# Side-chain substitutions in a minibinder for a STAS/SEC14 domain protein

The target, from a Roseobacteraceae STAS/SEC14 domain-containing protein: MIEIGQEPAHNLVTMRIGGELSPEDQDAATPELEQLIEGADGALNAVIILDDQKSWKLEALWKALKFDVRHHNDFRRVAVVGQTDGEKAGVGASRKLTGAEVEFFLMDELDDARAWAIAT

The starting binder, 67 residues long: HPLTPEEEKIQEEMLEELEEVFEKYKGEGVTKEILDDIAEVVEKYRNHFLFSIEVAFIIAAWFGLNN

A model of the two together, with the target as the first chain:
């Protein structure tokens, strides 16, 4: 499941991701994200909430990777909000593979995550 | 941010390598083996691209599934 919100005044997209991630979820999210990217003033800021992620279908993973390759320059800051040590470690590892500023926050730090993501 | 023709060509090459990984594992679930193969392709191309939102997800999900 993917839920998308936006704050255009702060060039911000908010995504809540939970449960099973299906190809249909990614197909629905992609055009919304592409419209936000196209309308953005420069690269987007992002807050991504990992809410009880359980599994990914392989086709969904493929679609997500294709999106990321196509839009790799379109994000400035990505605040990842989660709960587990595994998620925090994964965000730490992702910094080595990405040029975007990526930081991990706990669920009770959501306000801090948003403030960091939109700070100029 | 538009890509130059050279960057578009490199992007297509990366997508072809990723497609080969997914074809190799077609019909299987998301496993450590495919994640390792994906990471190898990402590492090969990291100096050409700055990966952002979906790579962070995939690595976070992979660590959550395996830790």
């Amino acid at each position: 499941m993917i839920e998308i919100g936006q704050e255009p005044a702060h060039n911000l997209v908010t995504m809540r991701i939970g449960g099973e991630l299906s190809p249909e979820d990614q197909d629905a999210a992609t055009p919304e994200l592409e419209q936000l990217i196209e309308g953005a003033d420069g690269a987007l800021n992002a807050v991504i909430i990992l809410d009880d992620q359980k599994s990914w279908k392989l086709e969904a993973l493929w679609k997500a990777l294709k999106f990321d390759v196509r839009h790799h320059n379109d994000f400035r800051r990505v605040a990842v909000v989660g709960q587990t040590d595994g998620e925090k470690a994964g965000v730490g590892a992702s910094r080595k593979l990405t040029g975007a500023e990526v930081e991990f926050f706990l669920m009770d730090e959501l306000d801090d995550a948003r403030a960091w993501a939109i700070a100029t | 941010h538009p890509l130059t023709p050279e960057e578009e060509k490199i992007q297509e090459e990366m997508l072809e390598e990723l497609e080969e990984v997914f074809e190799k594992y077609k019909g299987e679930g998301v496993t450590k083996e495919i994640l390792d193969d994906i990471a190898e392709v990402v590492e090969k191309y990291r100096n050409h691209f700055l990966f952002s939102i979906e790579v962070a997800f995939i690595i976070a999900a992979w660590f959550g599934l395996n830790n």

The site is largely hydrophobic. The binder's first two helices lie against target Leu58, Leu61, Trp62, Leu65 and Val69. The following loop and third helix reach target strand residues such as Ile48 and the helix bearing Gly90 and Leu97, with backbone hydrogen bonds to target Asp68 and Thr98.

All structures and binding outcomes here are computed predictions, untested by experiment. Each candidate is built from and compared with the current lead, initially the starting binder.

## Isoleucine 59 to phenylalanine

With isoleucine 59 changed to phenylalanine, the binder is predicted to bind about as well. This third-helix position keeps target Gly90 and Ser94 and adds Ala93 and Leu97, but binder Phe51 stops packing against target Thr98, perhaps offsetting the gain. The lead is unchanged.

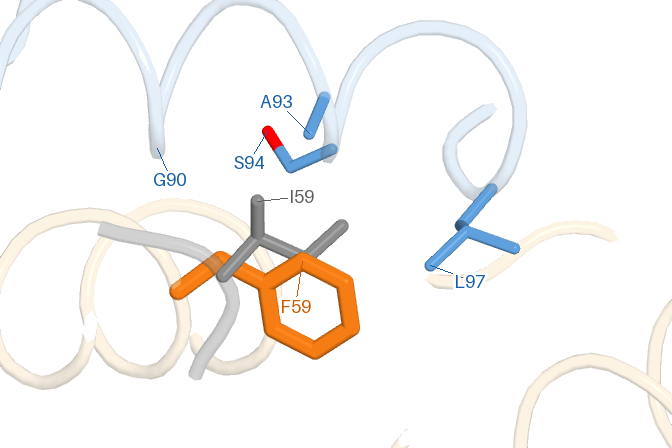
Isoleucine 59 (old side chain, gray) to phenylalanine (new, orange), with target Gly90, Ala93, Ser94 and Leu97 (blue). These views use one predicted model apiece and draw its polar contacts as dashes; the text goes by what most predictions agree on, which may be fewer bonds.

## Glutamate 28 to phenylalanine

The substitution is glutamate 28 to phenylalanine, and predicted affinity holds steady. Either loop residue only grazes target Leu58, so the ring probably has little surface to bury. It is not kept.

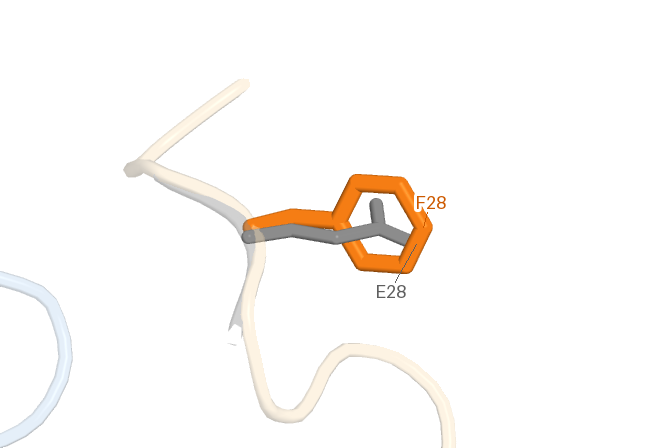
Glutamate 28 to phenylalanine, with no target residue near enough to draw.

## Glutamate 54 to phenylalanine

In the model, glutamate 54 to phenylalanine appears to boost binding. At the start of the third helix, glutamate lies against target Ala64, Phe67 and Asp68, whereas the ring merely brushes Asp68. The benefit may come from removing a negative charge beside that aspartate. This candidate becomes the current lead.

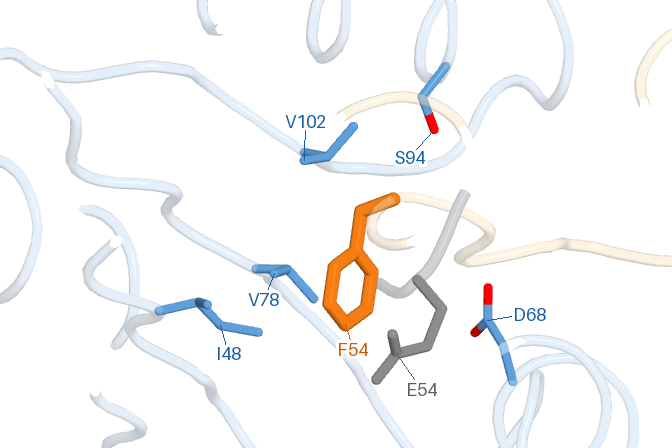
Glutamate 54 to phenylalanine, old binder overlaid on the new pose, with target Ile48, Asp68, Val78, Ser94 and Val102.

## Isoleucine 38 to lysine, valine 42 to tryptophan

Change isoleucine 38 to lysine and valine 42 to tryptophan, and predicted binding declines steeply. The original second-helix residues touch target Leu65 and Leu97, respectively; the candidate cannot be placed reliably and is dropped. Buried charge, excess bulk or both could be responsible.

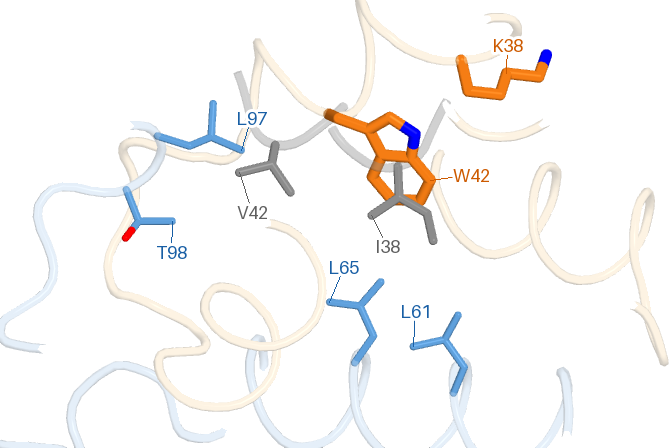
Isoleucine 38 to lysine and valine 42 to tryptophan, overlaid on the earlier pose, with target Leu61, Leu65, Leu97 and Thr98.

## Isoleucine 59 to phenylalanine, alongside Phe54

For isoleucine 59 to phenylalanine in the Phe54 background, the modelled interface is better. Here isoleucine has no consistent contact, while the longer ring reaches target Gly90, Ser94 and Leu97. A substitution's value evidently can depend on its neighbours. Phe59 is carried forward.

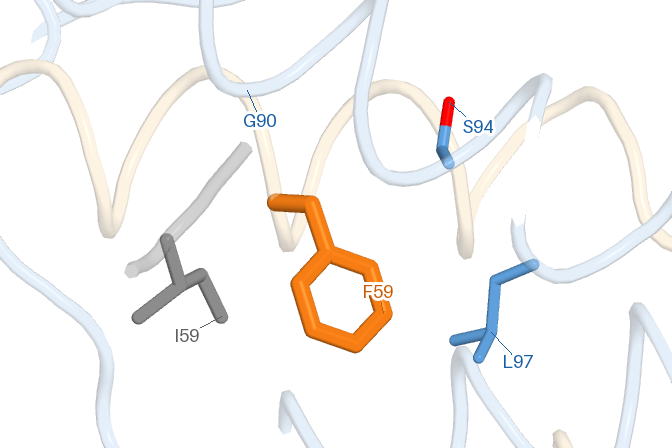
Isoleucine 59 to phenylalanine, old binder overlaid on the new pose, with target Gly90, Ser94 and Leu97.

## Phenylalanine 51 to leucine

The loop is modified by phenylalanine 51 to leucine, and predicted affinity rises sharply. The ring rests against target Asp68, Val69, His72 and Thr98. Leucine packs only against Asp68, but retains the backbone hydrogen bond to Thr98 and adds backbone-to-backbone bonds with target Leu97 and Gly99. The smaller side chain may let the main chains pair more closely. Leu51 joins the lead.

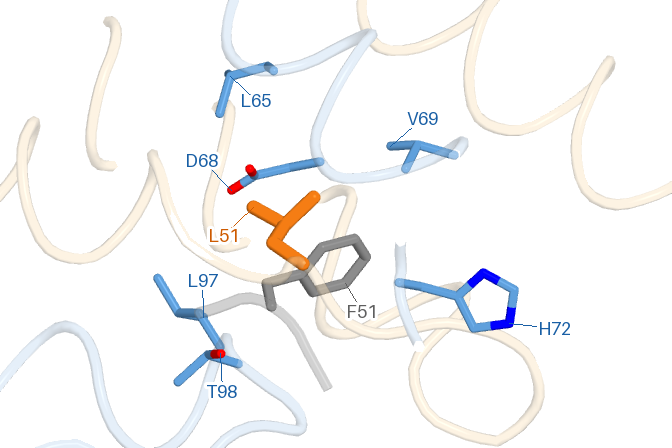
Phenylalanine 51 to leucine, with target Leu65, Asp68, Val69, His72, Leu97 and Thr98.

## Glutamine 11 to histidine

By prediction, glutamine 11 to histidine appears to compromise binding. From the first helix, glutamine hydrogen-bonds to the backbone of target Val69. Histidine bonds to target His72 instead, apparently a poorer exchange, so glutamine stays.

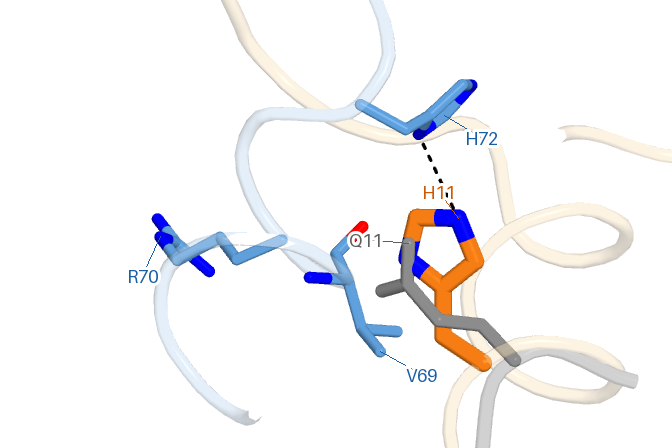
Glutamine 11 to histidine, with target Val69, Arg70 and His72.

## Serine 52 to lysine, phenylalanine 54 to methionine

Introduce serine 52 to lysine with phenylalanine 54 to methionine, and computed binding declines greatly. Lysine loses serine's side-chain hydrogen bonds to target Asp68. Methionine misses target Met15, Gln26 and Leu33, which the ring reaches in the current lead. Either loss could matter, and the pair is discarded.

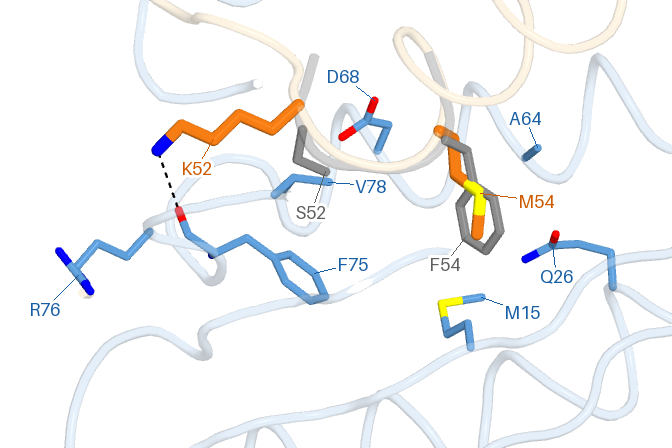
Serine 52 to lysine and phenylalanine 54 to methionine, with target Met15, Gln26, Ala64, Asp68, Phe75, Arg76 and Val78.

## Phenylalanine 22 to valine, phenylalanine 63 to tyrosine

The candidate combining phenylalanine 22 to valine and phenylalanine 63 to tyrosine is predicted to bind better. In the first helix, valine keeps target Leu58 and Trp62 but releases Leu61 and Leu65. In the third, tyrosine keeps target Ala89 and Gly90 and adds Ala93. Neither can be credited separately, and both are carried forward.

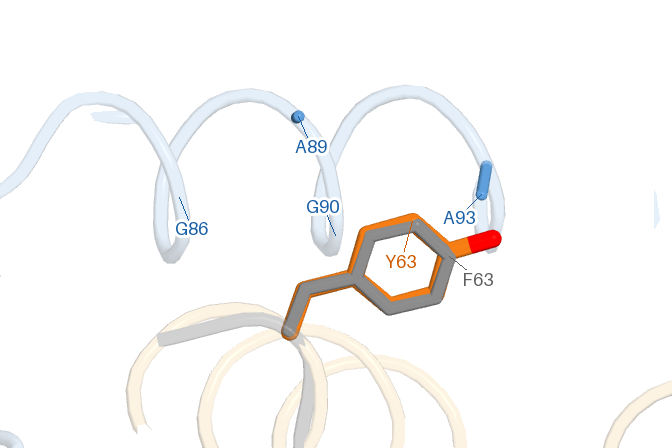
Phenylalanine 63 to tyrosine, with target Gly86, Ala89, Gly90 and Ala93.

## Leucine 51 to tyrosine, isoleucine 58 to proline

The substitutions are leucine 51 to tyrosine and isoleucine 58 to proline, and expected affinity falls sharply. Position 51 loses its backbone bonds to target Leu97 and Thr98. Position 58 loses target Trp56 and Leu61, and proline, lacking an amide hydrogen, may also distort the third helix. Neither is kept.

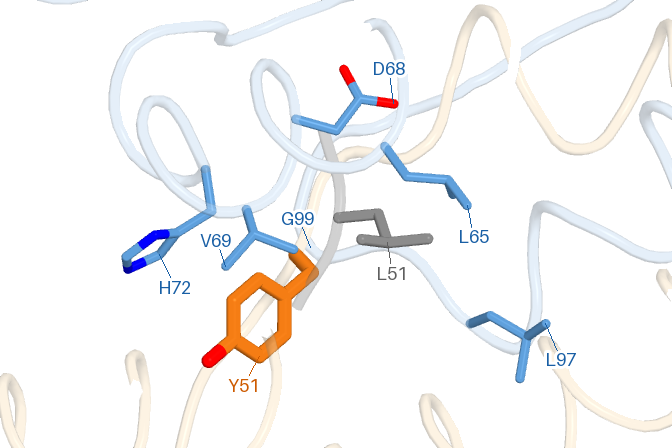
Leucine 51 to tyrosine, with target Leu65, Asp68, Val69, His72, Leu97 and Gly99.

## Phenylalanine 54 to isoleucine, isoleucine 58 to methionine

In the model, phenylalanine 54 to isoleucine with isoleucine 58 to methionine appears to compromise binding severely. Met58 adds target Leu65, but Ile54, like methionine there earlier, misses target Met15, Gln26 and Leu33. This suggests that the ring's reach matters, although neither pairing isolates it. The lead stands.

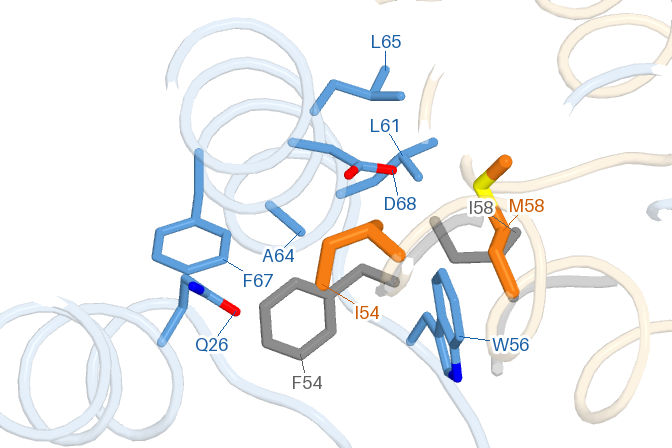
Phenylalanine 54 to isoleucine and isoleucine 58 to methionine, with target Gln26, Trp56, Leu61, Ala64, Leu65, Phe67 and Asp68.

## Glutamate 19 to leucine, phenylalanine 59 to serine

Change glutamate 19 to leucine and phenylalanine 59 to serine, and the result is weaker predicted binding. Position 19, in the first helix, touches target Trp62 either way. Serine gains a hydrogen bond to the backbone of target Gly90 but gives up Ala93, Ser94 and Leu97, the likelier source of the decline. Both are set aside.

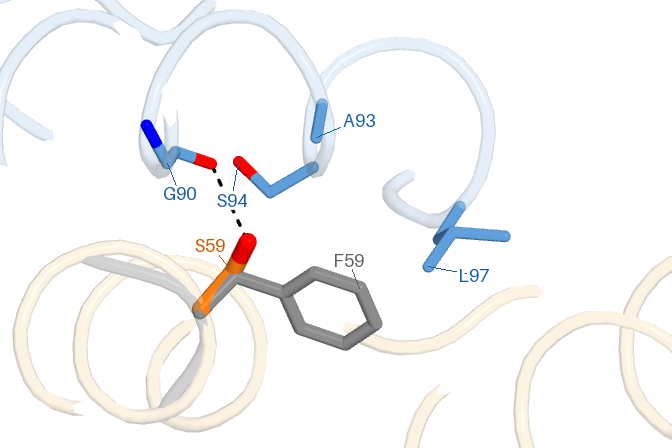
Phenylalanine 59 to serine, with target Gly90, Ala93, Ser94 and Leu97.

## Leucine 50 to asparagine, valine 55 to glutamate

For leucine 50 to asparagine with valine 55 to glutamate, the computed interface is far worse. Both original residues cover target Leu97 and Thr98. The binder shifts, with Asn50 bonding to the target backbone at Phe75 and Arg76, and Glu55 at Thr98. These polar contacts seemingly cannot replace hydrophobic packing, and the candidate is dropped.

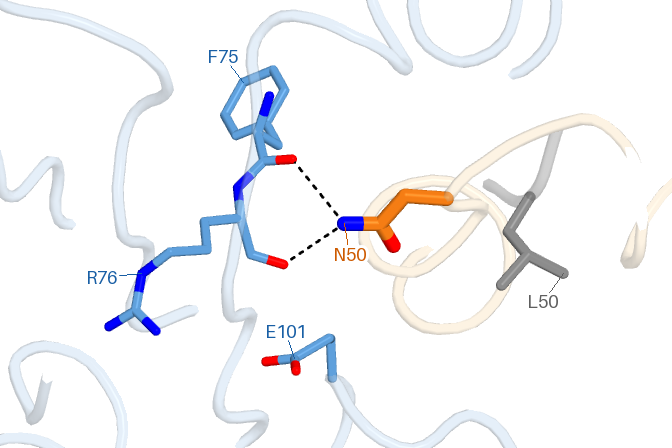
Leucine 50 to asparagine, old binder overlaid on the new pose, with target Phe75, Arg76 and Glu101.

## Alanine 56 to isoleucine

The third helix is modified by alanine 56 to isoleucine, and predicted affinity holds steady. Alanine only skims the target, whereas isoleucine presses against target Val78, Thr98 and Val102. However, binder Leu51 and Ser52 lose some hydrogen bonding, possibly cancelling the benefit. Alanine stays.

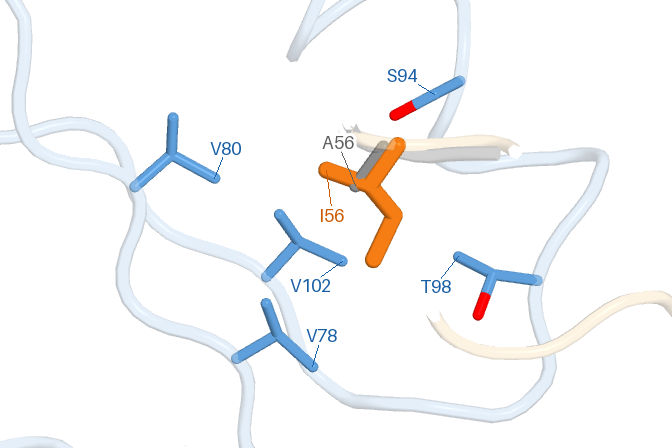
Alanine 56 to isoleucine, with target Val78, Val80, Ser94, Thr98 and Val102.

## Isoleucine 53 to proline, tyrosine 63 to phenylalanine

By prediction, isoleucine 53 to proline with tyrosine 63 to phenylalanine appears to weaken binding greatly. Position 63 keeps its partners, which points toward the loop. There proline loses target Met15, Ile48 and Phe67 and cannot donate the backbone hydrogen bond to Asp68. The lead is retained.

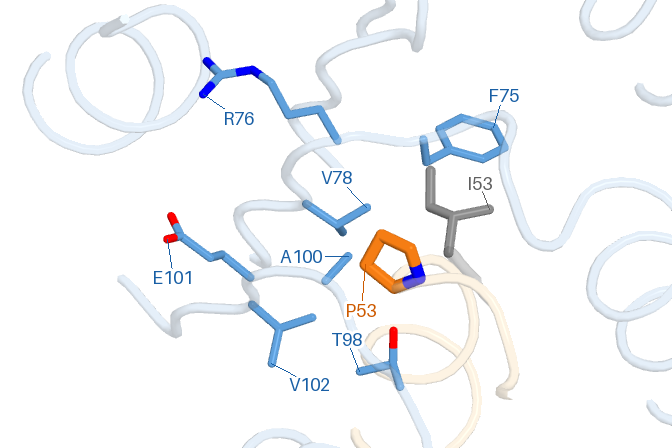
Isoleucine 53 to proline, old binder overlaid on the new pose, with target Phe75, Arg76, Val78, Thr98, Ala100, Glu101 and Val102.

## Leucine 51 to phenylalanine

Return leucine 51 to phenylalanine, and modelled binding declines. The ring adds target Leu65 and Val69 and preserves the bonds to Leu97 and Gly99, but binder positions 51 and 52 lose their backbone bonds to target Thr98. Loop geometry again seems to outweigh extra packing, and leucine stays.

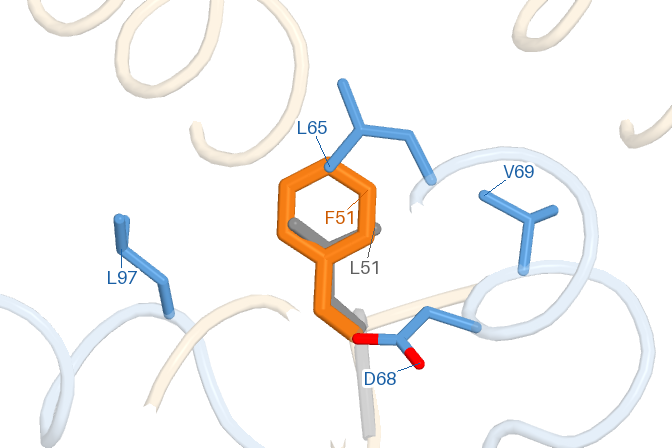
Leucine 51 to phenylalanine, with target Leu65, Asp68, Val69 and Leu97.

## Isoleucine 38 to phenylalanine, alanine 60 to asparagine

With isoleucine 38 to phenylalanine and alanine 60 to asparagine, the candidate is expected to bind far worse. Phe38 adds target Leu58 to Leu61 and Leu65, while Asn60 loses alanine's contact with target Glu87. Binder Ile34 and Ala39 also lose contacts, so added bulk may displace the second helix. Neither substitution is kept.

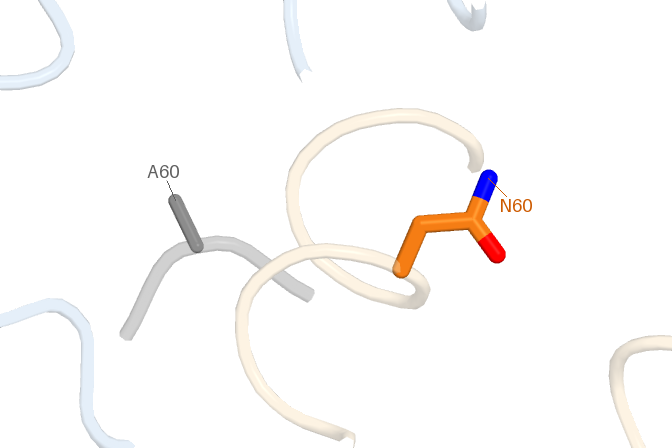
Alanine 60 to asparagine, old binder overlaid on the new pose, with no target residue near enough to draw.

## Isoleucine 53 to valine, phenylalanine 57 to alanine

The substitutions are isoleucine 53 to valine and phenylalanine 57 to alanine, and predicted affinity rises. Valine keeps all of isoleucine's partners. Alanine surrenders the ring's packing, including target Ile17 and Trp56, and forms a backbone hydrogen bond to target Gln53. Binder Phe54 now reaches those same Ile17 and Trp56 residues, suggesting that smaller neighbours give it room. Both are kept.

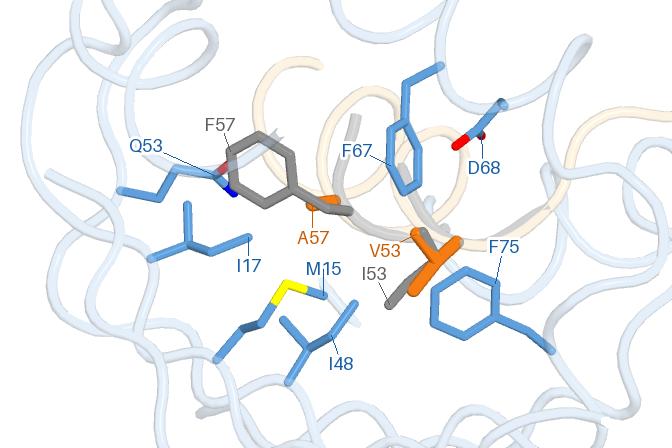
Isoleucine 53 to valine and phenylalanine 57 to alanine, with target Met15, Ile17, Ile48, Gln53, Phe67, Asp68 and Phe75.

## The combined substitutions

The best design carries Val22, Leu51, Val53, Phe54, Ala57, Phe59 and Tyr63. Its interface is modelled with confidence, and it is predicted to bind far better than the start.

Its sequence: HPLTPEEEKIQEEMLEELEEVVEKYKGEGVTKEILDDIAEVVEKYRNHFLLSVFVAAIFAAWYGLNN

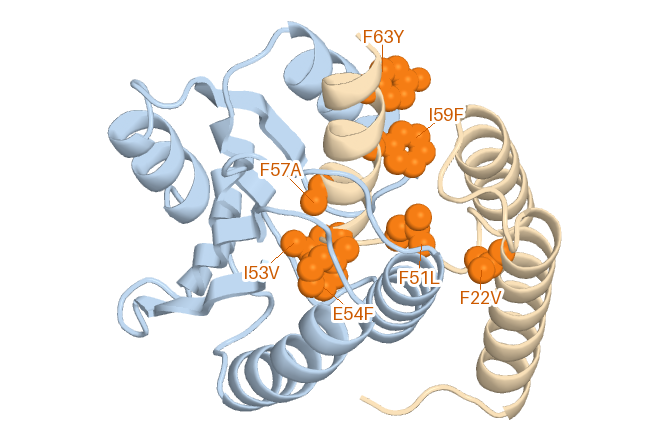
The final complex, with the target pale blue, the binder pale orange and the substituted side chains as orange spheres.

## What this target wants

The predictions favor an interface centred on binder positions 50 to 55, where the backbone hydrogen-bonds to target Asp68 and Leu97 through Gly99. They prefer leucine to an aromatic ring at 51, and phenylalanine to glutamate at 54. Paired substitutions suggest, less firmly, small polar serine at 52, aliphatic residues at 50, 53 and 55, and alanine at nearby 57.

Around this core, they favor glutamine at binder position 11 and phenylalanine at 59, lying over target Gly90. Isoleucine at 38 and 58, valine at 22 and 42, alanine at 60 and tyrosine at 63 have support only in combination.

The changes to avoid, on these predictions, are proline at 53 or 58, charge at hydrophobic contacts, and bulk that gains packing at the expense of the loop's hydrogen bonds.